# Fitting an antibody to a helical surface of a Nocardia AMP-binding protein

The surface this binder covers is mostly helical, with aromatic and aliphatic side chains lying among charged ones. It belongs to an AMP-binding protein from Nocardia, and the sequence shown may be a single domain. The binder is an antibody Fv. Nothing here is measured: the structures and outcomes all come from computational prediction.

Target: MNTAYLAQHRTGTDQTAVAVSTLEADRDYLDRWSNRLARVLLARGAAPGTRIAVAVEPAMEFVVTRWAIEKIGATVVSAESAHGVRLGVTTKEDRSALTDLVDWLVLDDRSTLVGYLTGSDAPITDADLFHVPHAC

Starting design: VH: EVQLVQSGAEVKKPGSSVKVSCKASGGSFRASFISWVRQAPGQGLEWMGVIFALFRTIDYAQKFQGRVTITADESTSTAYMELSSLRSEDTAVYYCARIDLTDEENDQVYWGQGTLVTVSS VL: NFMLTQPHSVSESPGKTVTISCTRSSGSIGSSYVQWYQQRPGSAPTTVIYRNSNRASGVPDRFSGSIDSSSNSASLTISGLKTEDEADYYCQSWGDGDSLVVFGGGTKLTVL

Binder residues carry H: for the heavy chain or L: for the light, and unprefixed residues are the target's. Numbering runs sequentially along each chain. Each variant is compared with its parent, the best design so far.

## 1. L:Asp96 and L:Leu100

Do asparagine in place of L:Asp96 and aspartate in place of L:Leu100 leave the target more firmly bound?

Result: No, far less firmly in the prediction, and the parent stays.

In the parent's CDR-L3, L:Asp96 rests against Arg110, and L:Leu100 nestles among Arg110, Leu113, Val114 and Leu117. The variant cannot be placed reliably on the target. A charge in that largely nonpolar patch is a plausible cause, though the two mutations are not separated.

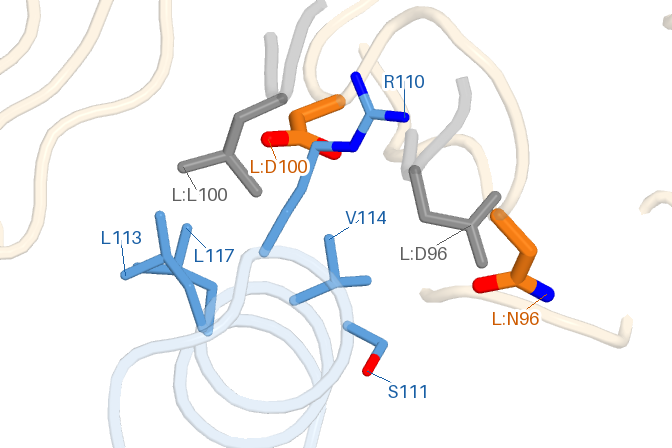
Asparagine in place of L:Asp96 and aspartate in place of L:Leu100, with old side chains gray, new ones orange, and target Arg110, Ser111, Leu113, Val114 and Leu117 blue. In every panel, a dashed line is a polar contact in that particular model; only those that persist from model to model count as bonds in the text.

## 2. L:Leu100

With proline in place of L:Leu100, how does the binder compare with its parent?

Result: It is predicted to bind worse, so the leucine remains.

Again no dependable pose emerges. Proline is uncharged, but it is shorter than leucine and constrains the backbone. Both replacements suggest that this position needs leucine's nonpolar reach.

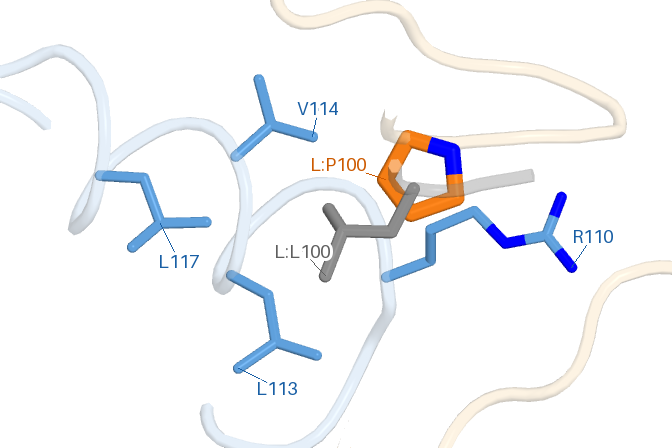
Proline in place of L:Leu100, with Arg110, Leu113, Val114 and Leu117.

## 3. H:Asp103

If the parent acquires glycine in place of H:Asp103, which way would binding move?

Result: Upward, by prediction, and this variant becomes the parent.

The CDR-H3 aspartate only grazes Arg32, whereas the glycine backbone hydrogen-bonds to Asp121. Nearby, H:Leu101 trades a backbone hydrogen bond to Arg32 for packing against Arg36. Glycine's flexibility may let the loop settle more comfortably.

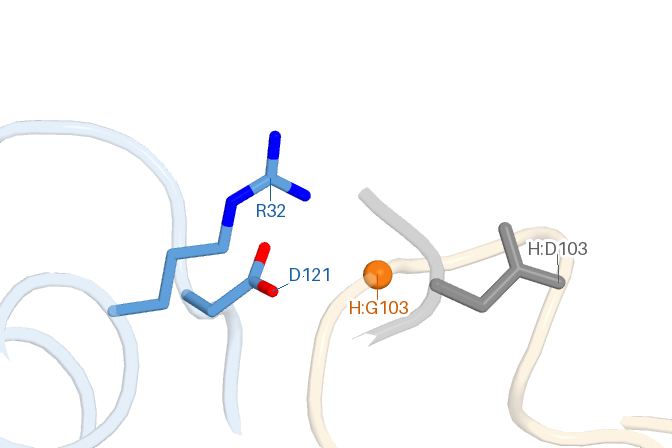
Glycine in place of H:Asp103, with Arg32 and Asp121.

## 4. H:Gly27

Which direction does binding move with arginine in place of H:Gly27?

Result: Predicted binding stays about flat, and the parent is kept.

In CDR-H1, arginine lies against Tyr29, which glycine hardly reaches. The added contact may only repay the cost of ordering a long, flexible side chain.

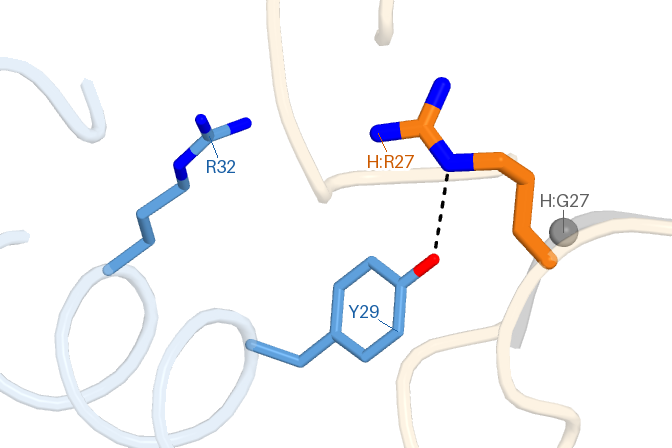
Arginine in place of H:Gly27, with Tyr29 and Arg32.

## 5. H:Asp59 and L:Trp94

Would you expect a firmer hold with leucine in place of H:Asp59 and tyrosine in place of L:Trp94?

Result: The modelled hold is weaker, and neither mutation is kept.

Leucine, in CDR-H2, touches Arg110 and Leu113 but cannot make aspartate's salt bridge to Arg110. That arginine also loses its contact with L:Asp96 and its hydrogen bonds to the backbones of H:Tyr60 and L:Asp98. Tyrosine meets Leu117 as tryptophan does. The disrupted Arg110 network is the likelier cause, although the smaller ring may contribute.

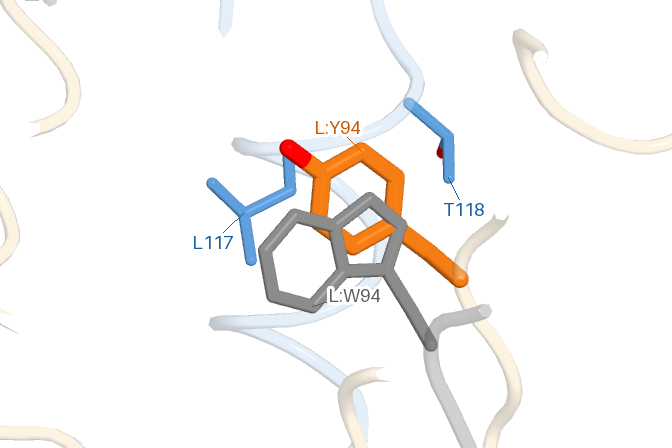
Tyrosine in place of L:Trp94, with Leu117 and Thr118.

## 6. H:Leu54

How does a variant with arginine in place of H:Leu54 compare with the parent?

Result: Its computed binding is worse, so the parent stands.

This CDR-H2 leucine sits against Leu30 and Trp33. Arginine lies on Tyr29 instead, while H:Ser28 loses Tyr29 and L:Asp96 loses Arg110. The hydrophobic spot around Trp33 probably suits a compact nonpolar group better than a charged one.

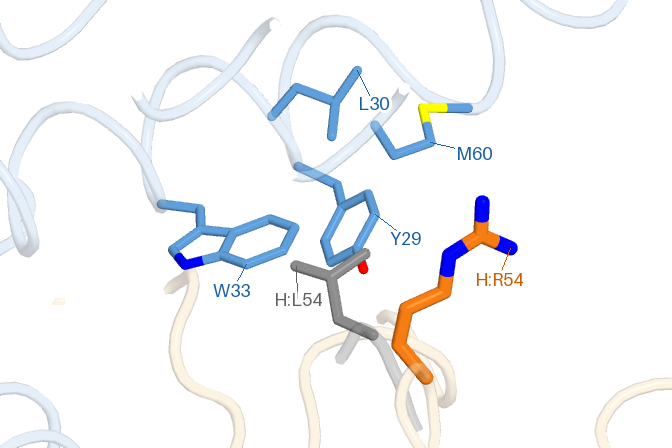
Arginine in place of H:Leu54, with Tyr29, Leu30, Trp33 and Met60.

## 7. H:Ser32 and H:Phe52

Suppose the parent takes aspartate in place of H:Ser32 and leucine in place of H:Phe52. Where would binding go?

Result: Upward in the prediction, and both mutations carry forward.

Neither serine nor aspartate at H:32, in CDR-H1, keeps a lasting contact with the target. In CDR-H2, the parent's phenylalanine leans on Tyr116, whereas leucine meets Trp33. Leucine may fit better there, but an indirect effect of the aspartate is also possible.

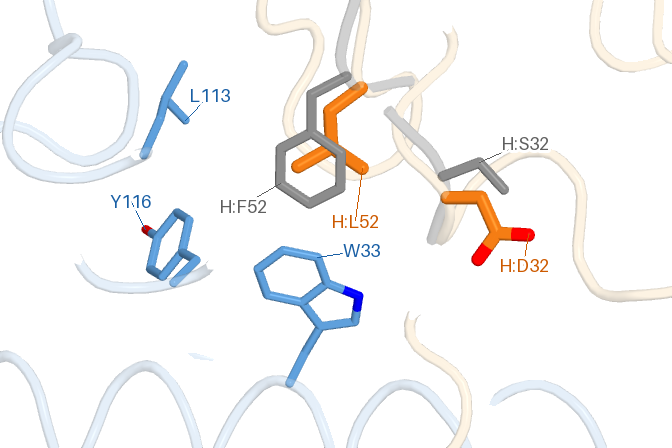
Aspartate in place of H:Ser32 and leucine in place of H:Phe52, with Trp33, Leu113 and Tyr116.

## 8. H:Ala31

Which way does binding shift with proline in place of H:Ala31?

Result: Essentially nowhere, as modelled, and alanine stays.

Proline preserves this CDR-H1 position's contact with Tyr29 but loses the backbone hydrogen bond to Trp33. H:Phe55 exchanges Tyr116 for Met60, and H:Ser28 leaves Tyr29. These rearrangements appear to cost little overall.

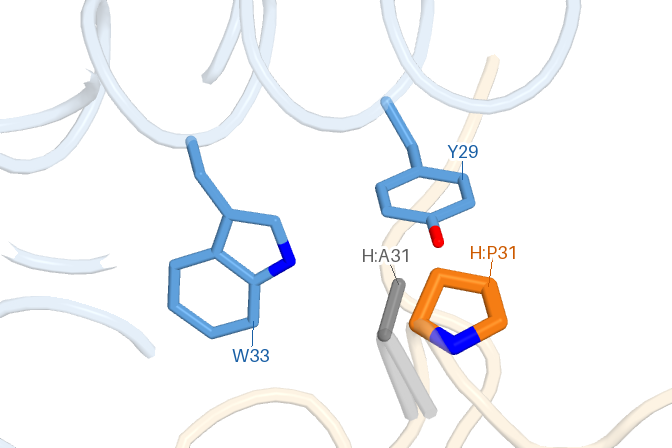
Proline in place of H:Ala31, with Tyr29 and Trp33.

## 9. L:Ser32

Does threonine in place of L:Ser32 leave the target more firmly bound?

Result: Yes, firmer binding is predicted, and this is the new parent.

Both residues touch Thr118 from CDR-L1, and L:Asp96 loses its contact with Arg110. Threonine adds a methyl group, but the contacts do not explain the gain.

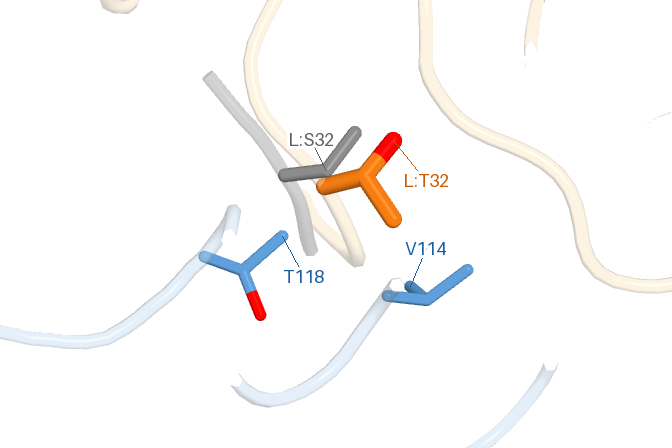
Threonine in place of L:Ser32, with Val114 and Thr118.

## 10. H:Leu101

With tyrosine in place of H:Leu101, how does binding compare with the parent's?

Result: It is predicted to be worse, and the mutation is dropped.

Leucine tucks against Trp33 and Arg36, while tyrosine finds no stable partner. Its CDR-H3 neighbours also let go: H:Ile99 of Leu117, H:Thr102 of Tyr29 and H:Asn106 of Asp121. Gains elsewhere, including salt bridges from H:Arg30 to Asp26 and H:Asp100 to Arg36, do not compensate. The ring may be too large for leucine's niche.

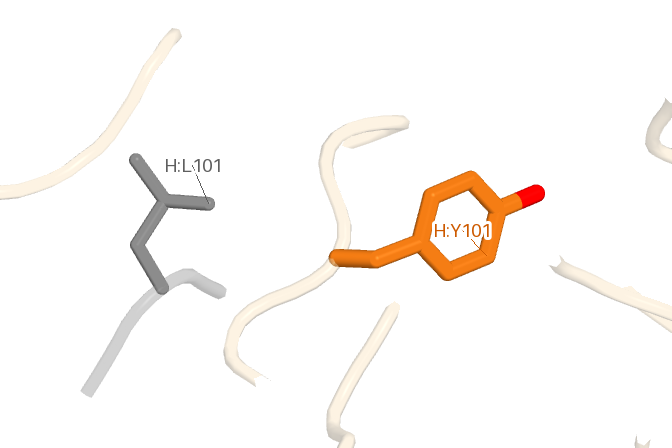
Tyrosine in place of H:Leu101, with the old binder overlaid on the new pose.

## 11. H:Asp107

If the parent acquires tyrosine in place of H:Asp107, which direction would binding take?

Result: Downward, by prediction, so the parent is unchanged.

This CDR-H3 aspartate forms a salt bridge with Arg36. Tyrosine hydrogen-bonds to Arg36 and to the target backbone from Tyr116 to Gly119, and presses on Leu117. Meanwhile H:Ile99 loses Leu117, and L:Arg51 no longer bonds to Gly119 or sits near Arg36. The new hydrogen bonds may not repay the lost charge pair and disturbed packing.

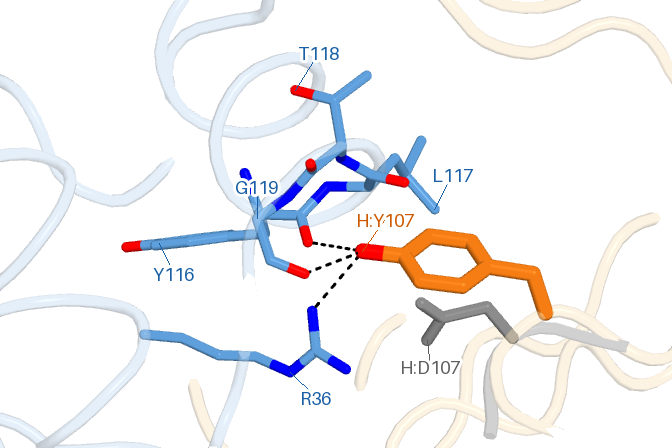
Tyrosine in place of H:Asp107, with Arg36 and Tyr116 through Gly119.

## 12. L:Tyr33

Where does binding move with phenylalanine in place of L:Tyr33?

Result: Computed binding is about level, and tyrosine is retained.

Either CDR-L1 ring rests on Thr118, which suggests that the hydroxyl contributes little. H:Arg30 picks up contact with Tyr29 without evident benefit.

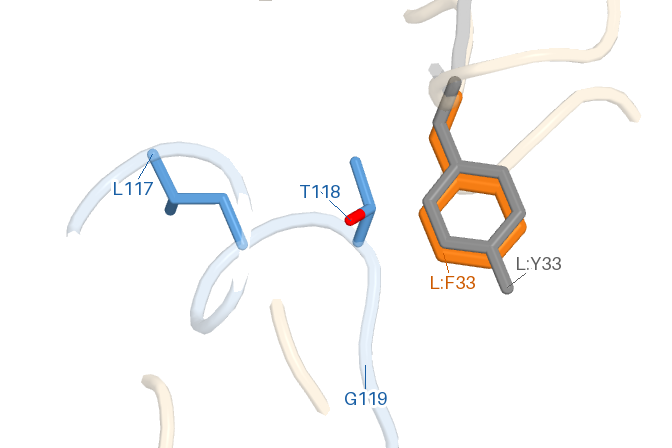
Phenylalanine in place of L:Tyr33, with Leu117, Thr118 and Gly119.

## 13. H:Asn106 and H:Asp107

Is the target held more firmly with glutamate in place of H:Asn106 and lysine in place of H:Asp107?

Result: Yes, the predicted hold is firmer, and both mutations join the parent.

The salt bridge to Arg36 passes from H:107 to the glutamate, which also lies against Asp121, formerly asparagine's hydrogen-bond partner. Lysine rests along Leu117 and bonds to the Gly119 backbone, while L:Arg51 gives up that bond and its unfavourable closeness to Arg36.

Like charges still meet, glutamate near Asp121 and lysine near Arg36. Keeping an acidic partner for Arg36 may be what distinguishes this variant from the tyrosine one, but neither mutation can be credited alone.

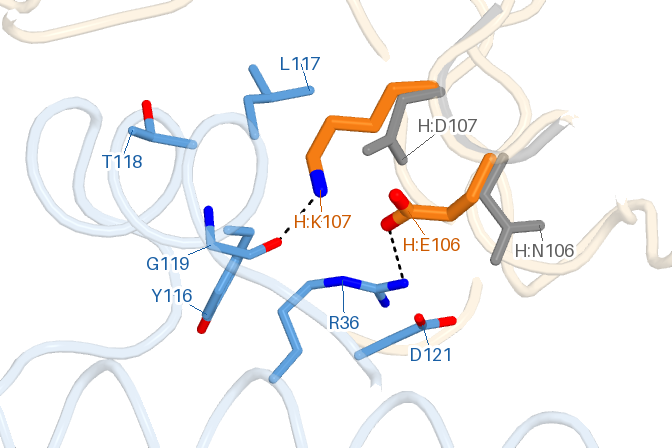
Glutamate in place of H:Asn106 and lysine in place of H:Asp107, with Arg36, Leu117, Gly119 and Asp121.

## 14. H:Arg56

With asparagine in place of H:Arg56, how does the binder fare against its parent?

Result: It binds worse in the prediction, so arginine stays.

This CDR-H2 arginine forms a salt bridge with Glu61. Short, neutral asparagine scarcely reaches that residue, which probably accounts for the decline.

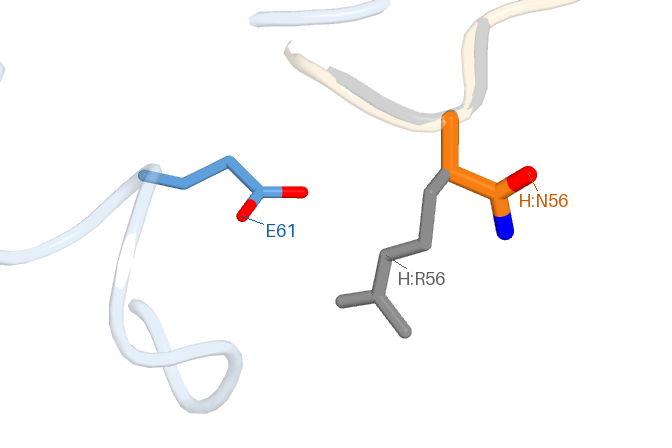
Asparagine in place of H:Arg56, with Glu61.

## What this target wants from a binder

The best design is variant 13, predicted to bind far better than the start, with a confidently modelled interface. Its new residues are H:Asp32, H:Leu52, H:Gly103, H:Glu106, H:Lys107 and L:Thr32.

Final design: VH: EVQLVQSGAEVKKPGSSVKVSCKASGGSFRADFISWVRQAPGQGLEWMGVILALFRTIDYAQKFQGRVTITADESTSTAYMELSSLRSEDTAVYYCARIDLTGEEEKQVYWGQGTLVTVSS VL: NFMLTQPHSVSESPGKTVTISCTRSSGSIGSTYVQWYQQRPGSAPTTVIYRNSNRASGVPDRFSGSIDSSSNSASLTISGLKTEDEADYYCQSWGDGDSLVVFGGGTKLTVL

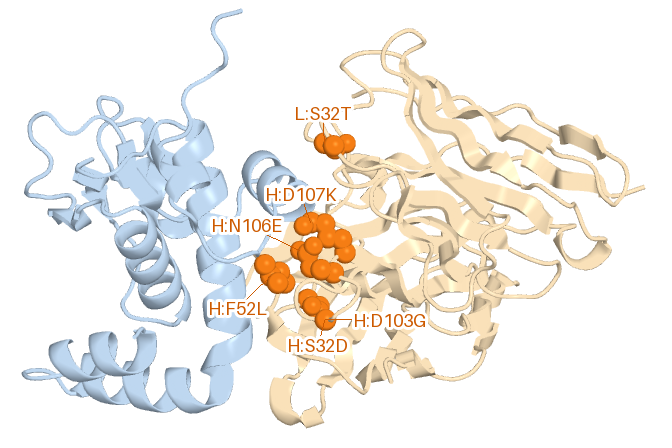
The whole final complex, with the target pale blue, the binder pale orange and side chains that differ from the start as orange spheres.

The predictions favor nonpolar cover for two patches. H:Leu52, H:Leu54, H:Phe55 and H:Leu101 gather around Trp33, while L:Leu100, L:Trp94, H:Phe33 and H:Ile99 cover the patch formed by Leu113, Val114 and Leu117.

Around these patches, they favor opposite charges: H:Asp59 for Arg110, supported by backbone hydrogen bonds, H:Arg56 for Glu61, and a CDR-H3 acid for Arg36. They also prefer glycine at H:103 and threonine at L:32, and are indifferent to the mutations tried at H:27, H:31 and L:33.

They disfavor a charge at H:54, proline and probably a charge at L:100, a large ring at H:101, and giving up a salt bridge without replacing it. On this surface, extra contacts alone do not ensure better predicted binding.